The surface covered by this nanobody lay on a bacterial MobA-like NTP transferase domain-containing protein, across two helical stretches, their adjoining loops and a bit of strand. All structures and effects here were computed, not measured.

Target sequence: MIKISAIILCAGISTRMGEDKTFLDFNGEKAINLILKKTSESKIVNIIAVAGRNKLKIKQATGLEKIATNEKNNLRSLSIKKGLSLMERGNGCLIWPVDYPLVNTETIKKIINNYDHDSIVCPSSNNKGGHPILVGSNLINSLKKINSNTPLRDWVGQQKKTVLKVQDDWINYEMNKPHEYLKAKRINESS

Starting nanobody: QVQLVETGGGLVQAGGSLRLSCAASGNISSIKTMGWFRQAPGKQRELVAAITDTGRTAYADSVKGRFTISRDNTKGSVYLQMNSLKPEDTAVYYCAAQRLNVLRVGYRYWGRGTQVTVSS

Predicted starting complex, target first:
Amino acid sequence: MIKISAIILCAGISTRMGEDKTFLDFNGEKAINLILKKTSESKIVNIIAVAGRNKLKIKQATGLEKIATNEKNNLRSLSIKKGLSLMERGNGCLIWPVDYPLVNTETIKKIINNYDHDSIVCPSSNNKGGHPILVGSNLINSLKKINSNTPLRDWVGQQKKTVLKVQDDWINYEMNKPHEYLKAKRINESS
Amino acid sequence: QVQLVETGGGLVQAGGSLRLSCAASGNISSIKTMGWFRQAPGKQRELVAAITDTGRTAYADSVKGRFTISRDNTKGSVYLQMNSLKPEDTAVYYCAAQRLNVLRVGYRYWGRGTQVTVSS
Repeated sequence: MIKISAIILCAGISTRMGEDKTFLDFNGEKAINLILKKTSESKIVNIIAVAGRNKLKIKQATGLEKIATNEKNNLRSLSIKKGLSLMERGNGCLIWPVDYPLVNTETIKKIINNYDHDSIVCPSSNNKGGHPILVGSNLINSLKKINSNTPLRDWVGQQKKTVLKVQDDWINYEMNKPHEYLKAKRINESS
Repeated sequence: QVQLVETGGGLVQAGGSLRLSCAASGNISSIKTMGWFRQAPGKQRELVAAITDTGRTAYADSVKGRFTISRDNTKGSVYLQMNSLKPEDTAVYYCAAQRLNVLRVGYRYWGRGTQVTVSS
């Protein structure tokens, strides 16, 4: 039985947006809840969020049980290590930054269907990599040991990867400023 | 595969009480969270109450203090005790379930619903 946990990264700090990306609204639904719905429609067995100062607000909005905390730095490496401390052994790990809540459920299913215990599944659209990524269970011990002060991409670059071509521009849509959020909101609501 | 069947709906006068029951069958060991949603004509479906297999609960603000959710994990049953009913509680009530310990979103399995009508 393949067991995959999702780790949703919610501890990032982006002052250019002016508000917490975790709770941005899309057609009446918060970004984190869109991600939770999409994971529930897949073969994911557990969900873990990694919060910053927003832990209580995440719990109130989602009712999610497993919430780790990273208030020390904004590097994903530390957040991932914090999330892995709550993950059951033998699981693969879908790493999903909350910045990318509009990734299509079909893309998530394709990523999961390409799961391999010894590699990372990385989605790609228009020759550009994106999120979420899926880490095979045999790589988890190595991932737990990464230097929390270095970028995750350094470790990812050293691993066996499956590049999964998808037709989903949301996997790499950079939503850092209010106008990018408003554009994403308009496109999503017209869909 | 999980099937959900609601019972206990009906007509009741304002101020009265009803108890809804939902029985799950199939792979019930995979169910972590069960809940009740409702949908009134012309309105969107909304969460009423939810409960996890460890007993954590959530309630809609409009029903807090009046409704109580409870659960029998061994039978795969969930119950909604509805007291002090108001005409605004009139809706089709749906039992729902999911595989994750998340109270407010992510429900995959749905019953057919049971009508609750609260007369003035």

Numbering runs sequentially along each chain, not by an antibody scheme. Each mutant was built on the best design so far, called the baseline. The starting nanobody could not be placed reliably on the target, so its contacts were unknown.

## Mutant 1: p.Arg99Tyr

This replacement exchanged a positive side chain in the binder's CDR3 loop for an aromatic one. The variant was predicted to bind less strongly than the baseline. Its placement also stayed uncertain, so no contacts explained the drop.

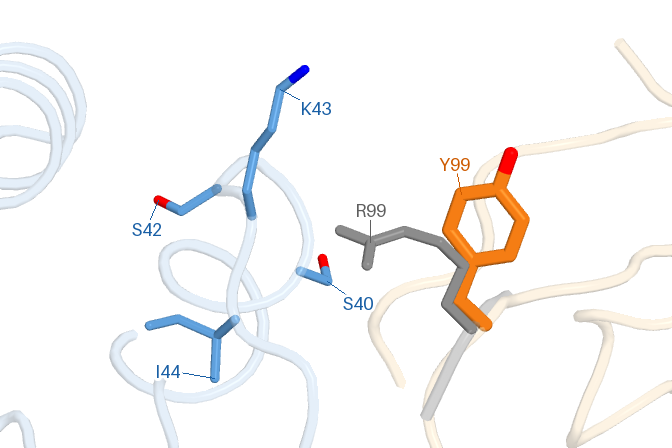
The p.Arg99Tyr replacement with target Ser40, Lys43 and Ile44, showing the old side chain in gray, the new in orange and target residues in blue. Each close-up shows one of several predicted models, with close polar atoms joined by dashes; the text follows the consensus of the predictions, so the two can differ.

## Mutant 2: p.Leu100Phe and p.Arg104Lys

Two CDR3 residues without known partners changed conservatively. In the prediction, the binder appeared to hold the target about as tightly, and the baseline stayed. A pose did emerge: Phe100 rested against target Thr39, Ser40 and Ile44 through Ile47, while Lys104 hydrogen-bonded to the backbones of target Gln60 and Thr62. Why this brought no gain was unclear.

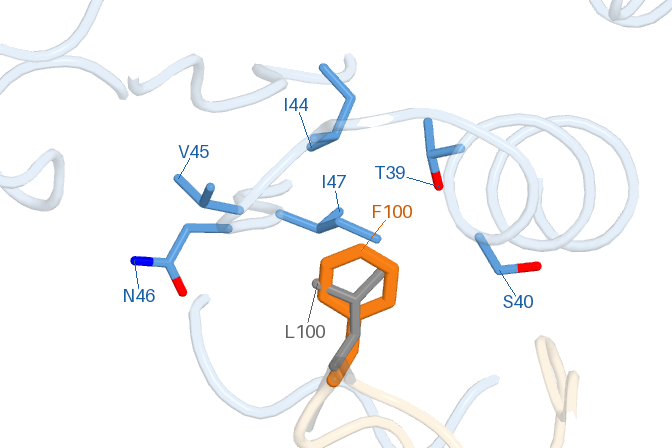
The p.Leu100Phe replacement with target Thr39, Ser40, Val45 and Ile47.

## Mutant 3: p.Val102Glu and p.Val105Ala

One CDR3 valine became acidic and another shrank, neither having established contacts. The computed binding verdict was unfavorable. Lost hydrophobic surface could have mattered, but there was no dependable structure to check.

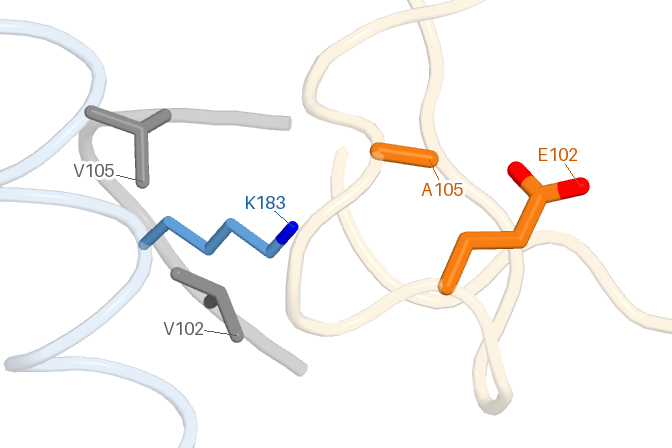
The p.Val102Glu and p.Val105Ala replacements with target Lys183, the old binder overlaid on the new pose.

## Mutant 4: p.Gly106Asn

CDR3's glycine, its partners unknown, gained a polar side chain. Predicted affinity fell, and the binding mode remained unresolved. Glycine allows backbone shapes that other residues adopt less easily, which this loop may have needed.

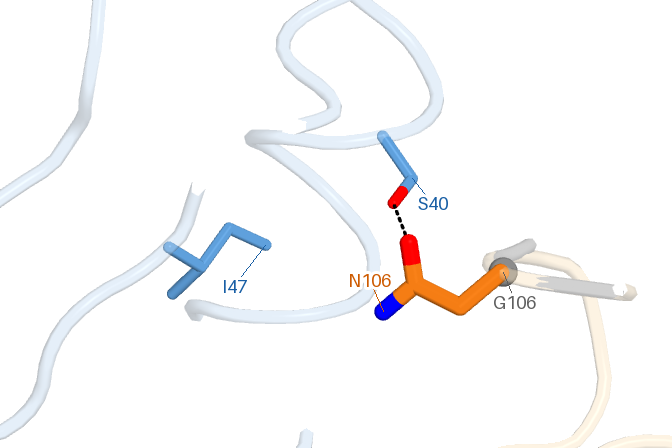
The p.Gly106Asn replacement with target Ser40 and Ile47, the old binder overlaid on the new pose.

## Mutant 5: p.Arg104Gln and p.Val105Ser

These CDR3 neighbors, unplaced in the baseline, both became neutral and polar. For modelled binding, the pair was detrimental. No trustworthy pose appeared, and the loss of charge could not be separated from the loss of valine.

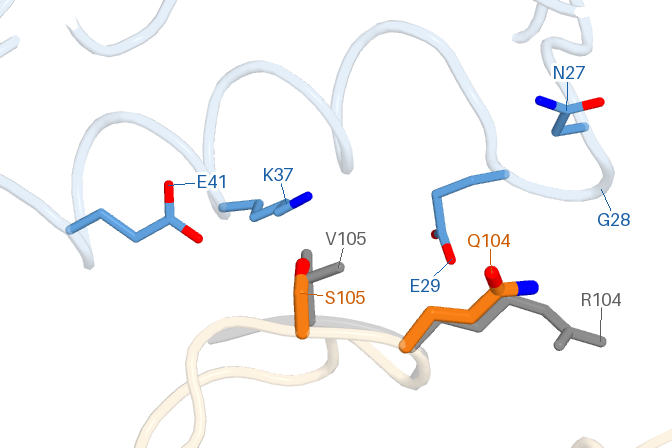
The p.Arg104Gln and p.Val105Ser replacements with target Glu29, Lys37 and Glu41, the old binder overlaid on the new pose.

## Mutant 6: p.Leu100Phe and p.Arg104Tyr

Aromatic rings went into two CDR3 positions lacking defined baseline contacts. The target was predicted to be engaged worse than by the baseline, with no settled orientation. Mutant 2 differed only in having lysine at 104, suggesting that a flexible, positive side chain suited that position better.

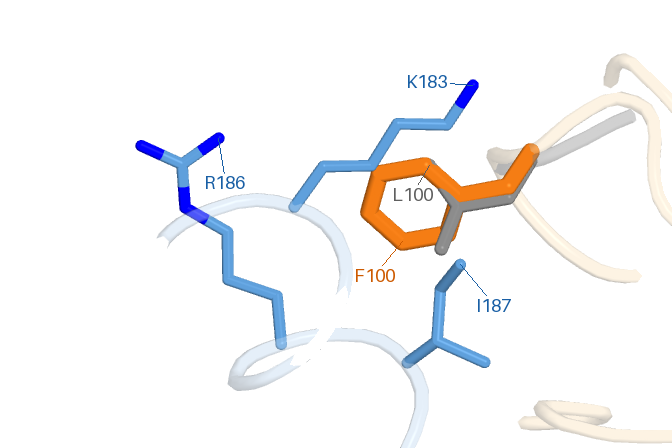
The p.Leu100Phe replacement with target Lys183, Arg186 and Ile187, the old binder overlaid on the new pose.

## Mutant 7: p.Arg104Gly and p.Arg108Lys

Of two CDR3 arginines with undetermined partners, one lost its side chain and the other kept its charge. This variant was expected to bind less strongly. The model offered no usable contacts, and either replacement could have been responsible.

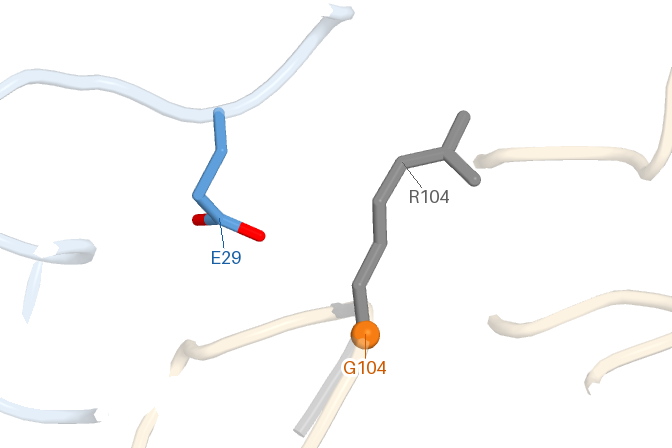
The p.Arg104Gly replacement with target Glu29, the old binder overlaid on the new pose.

## Mutant 8: p.Val105Thr

Binder Val105, still without assigned contacts, traded a methyl for a hydroxyl. The binder appeared to grip less tightly in the prediction, and its position stayed doubtful. Since the shape hardly changed, the added polarity was a plausible cause.

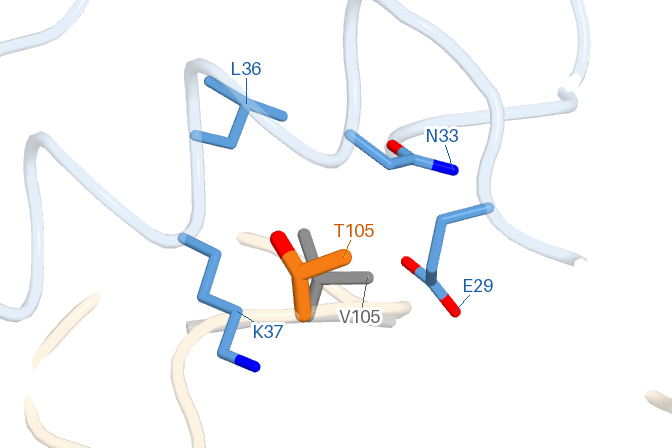
The p.Val105Thr replacement with target Asn33, Leu36 and Lys37.

## Mutant 9: p.Leu100Arg

CDR3's Leu100, which had no identifiable partner, became long and positively charged. The computed verdict was strongly favorable, and this mutant became the baseline.

Arg100 hydrogen-bonded to Thr39 and the backbone of Leu36 in a target helix, while lying against Ser40, Val45 and Ile47. Arginine likely suited this spot because its aliphatic stem can cover hydrophobic residues while its tip donates hydrogen bonds. Phenylalanine had covered much the same patch in mutant 2 without those bonds.

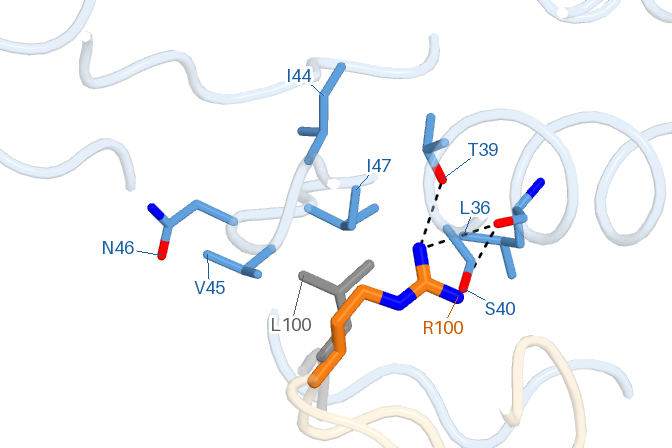
The p.Leu100Arg replacement with target Leu36, Thr39, Ser40, Val45 and Ile47.

## Mutant 10: p.Thr57Pro and p.Arg104Leu

Binder Thr57, in CDR2, had made no consistent target contact. Arg104 had leaned on target Thr62, paired with it backbone to backbone, and hydrogen-bonded to the Gln60 backbone. With both replacements, expected affinity fell sharply, and the defined pose disappeared. Leucine's side chain cannot donate hydrogen bonds at that helix end, although proline might also have distorted CDR2.

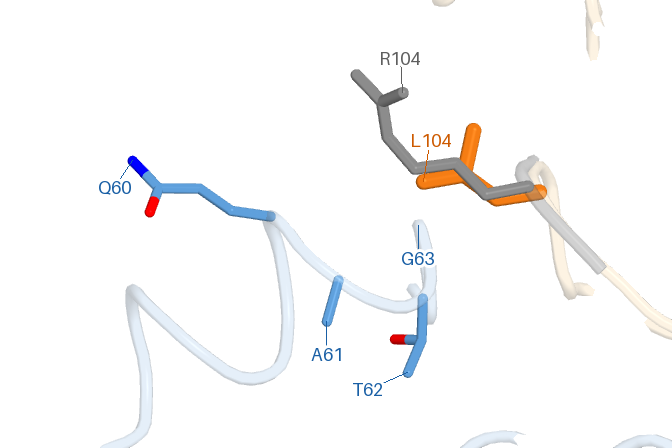
The p.Arg104Leu replacement with target Gln60, Thr62 and Gly63.

## Mutant 11: p.Thr52Leu and p.Asn101Gln

Binder Thr52, in CDR2, had no lasting contact with the target. Asn101, in CDR3, had sat against target Glu65, bonding to it both backbone to backbone and through a further hydrogen bond. For predicted binding, the pair was highly beneficial, and both joined Arg100 in the baseline.

Leu52 now pressed against Glu65, and Gln101 kept the packing and backbone pairing but lost the extra bond. Binder Arg56 stopped packing against Glu65, gained a hydrogen bond to the target's Leu64 backbone, and settled beside target Lys59 despite their like charges. A closer fit around this loop may have explained the gain, but neither replacement was tested alone.

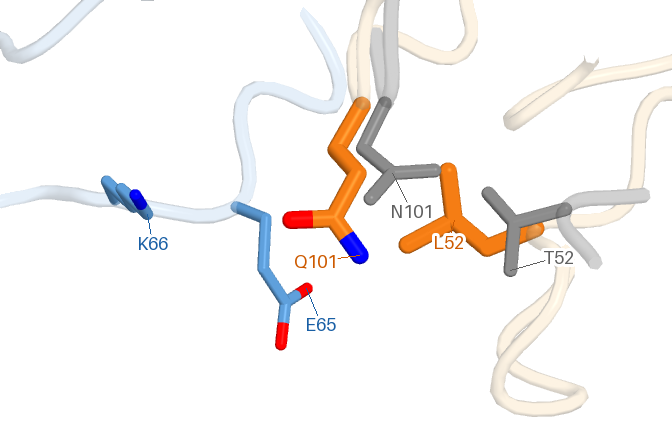
The p.Asn101Gln and p.Thr52Leu replacements with target Glu65 and Lys66.

## Mutant 12: p.Gln101Trp and p.Val105Gly

Binder Gln101 had paired with target Glu65, and Val105 had nestled against target Asn33, Leu36 and Lys37. After these replacements, modelled engagement was far worse than the baseline's, and the binder lost its clear placement. Tryptophan may have crowded the target loop, or glycine may have left the helix face uncovered.

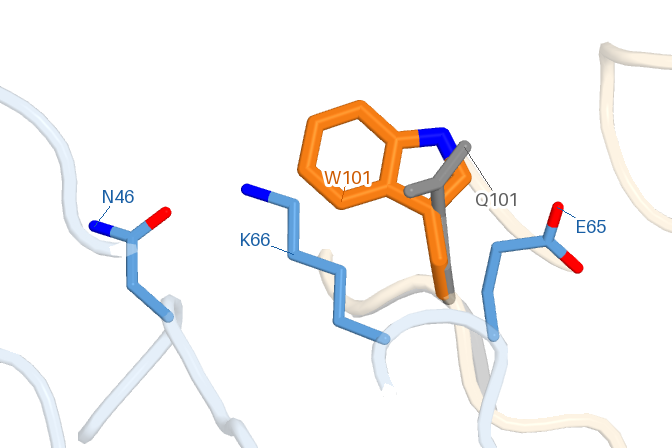
The p.Gln101Trp replacement with target Asn46, Glu65 and Lys66, the variant overlaid on the earlier pose.

## Mutant 13: p.Val105Met

Binder Val105, seated on target Asn33, Leu36 and Lys37, became longer while staying nonpolar. The variant was predicted to bind much less strongly, and no reliable complex was modelled. Together with the threonine result, this suggested a need for both compact shape and nonpolar character.

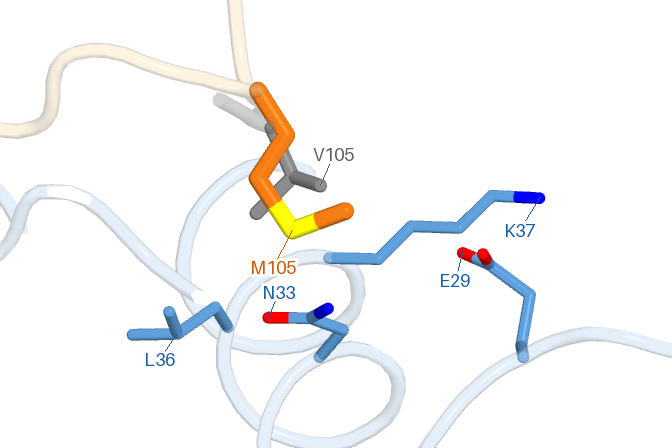
The p.Val105Met replacement with target Asn33, Leu36 and Lys37.

## Mutant 14: p.Leu103Tyr

CDR3's Leu103 had lain against target Gly63, their backbones hydrogen-bonded. With tyrosine, the modelled binder appeared to hold on far less tightly.

Tyr103 touched target Thr62 and Gly63, but its backbone bond moved to Thr62. Binder Val102 gained packing on target Leu36, and Arg104 formed a salt bridge with target Glu29. However, binder Arg56 lost its bonds to the Gly63 and Leu64 backbones, and Gln101 lost its pairing with Glu65. The ring apparently shifted the loop out of register, costing more than the new contacts repaid.

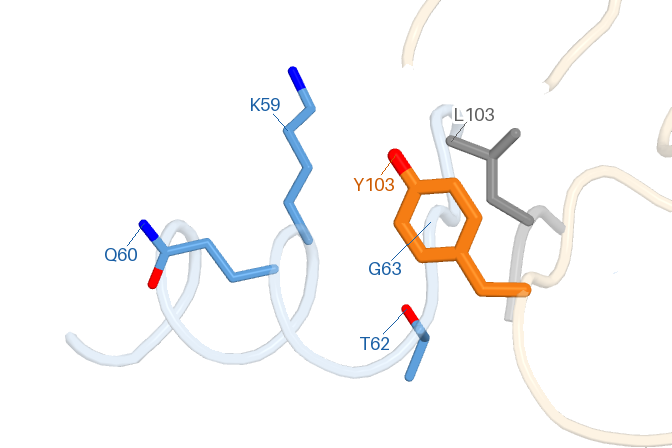
The p.Leu103Tyr replacement with target Lys59, Thr62 and Gly63.

## Mutant 15: p.Val102Tyr and p.Leu103Arg

Binder Val102 had only grazed target Leu36 and Thr62 through Leu64, while Leu103 had paired with Gly63. The computed verdict was strongly unfavorable, with no convincing pose left. Both new side chains were larger, so crowding was plausible, though either could have caused it.

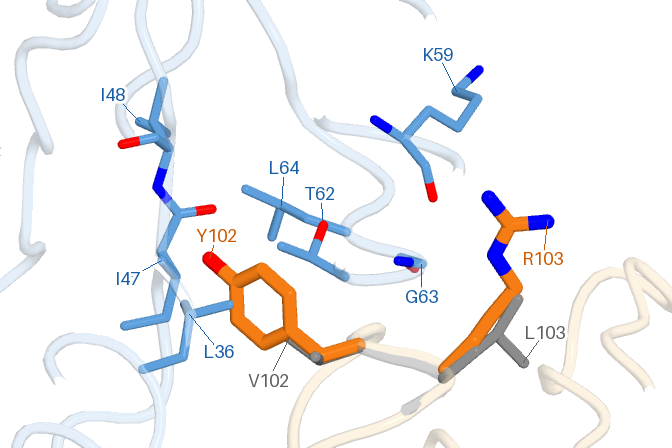
The p.Leu103Arg and p.Val102Tyr replacements with target Leu36 and Thr62 through Leu64, the variant overlaid on the earlier pose.

## What the predictions favored

The best design was mutant 11, carrying p.Thr52Leu, p.Leu100Arg and p.Asn101Gln. It was predicted to bind far better than the start, through a confidently modelled interface.

Final sequence: QVQLVETGGGLVQAGGSLRLSCAASGNISSIKTMGWFRQAPGKQRELVAAILDTGRTAYADSVKGRFTISRDNTKGSVYLQMNSLKPEDTAVYYCAAQRRQVLRVGYRYWGRGTQVTVSS

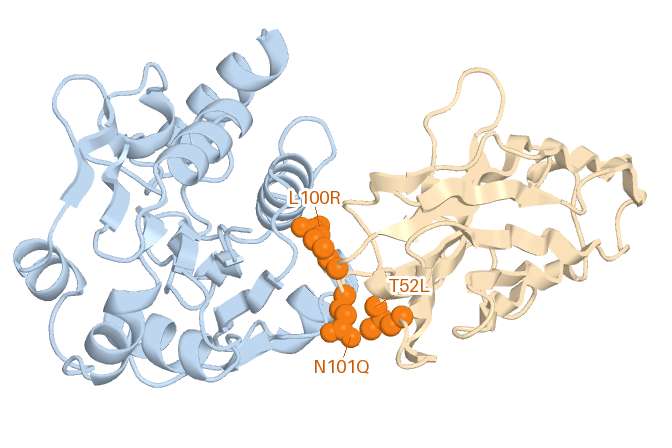
The final complex, with the target pale blue, the binder pale orange and side chains differing from the start as orange spheres.

The predictions most clearly favored arginine at binder position 100, combining hydrogen bonds to target Leu36 and Thr39 with cover for Val45 and Ile47. They also favored keeping the backbones of binder Gln101, Leu103 and Arg104 paired with target Glu65, Gly63 and Thr62, respectively. Leu52 and Gln101 were supported as a pair, alongside binder Arg56 and its salt bridge to Glu65. Binder Arg99 added packing on target Val45, while Gly106 and Arg108 hydrogen-bonded to target Ser40.

The models preferred compact, nonpolar valine at binder position 105, leucine at 103 and glycine at 106. Position 104 seemed to want a positive side chain, though it never changed alone. The things to avoid were polar or longer side chains at 105 and, more tentatively, extra bulk at 101 through 103 that could disturb the backbone pairing.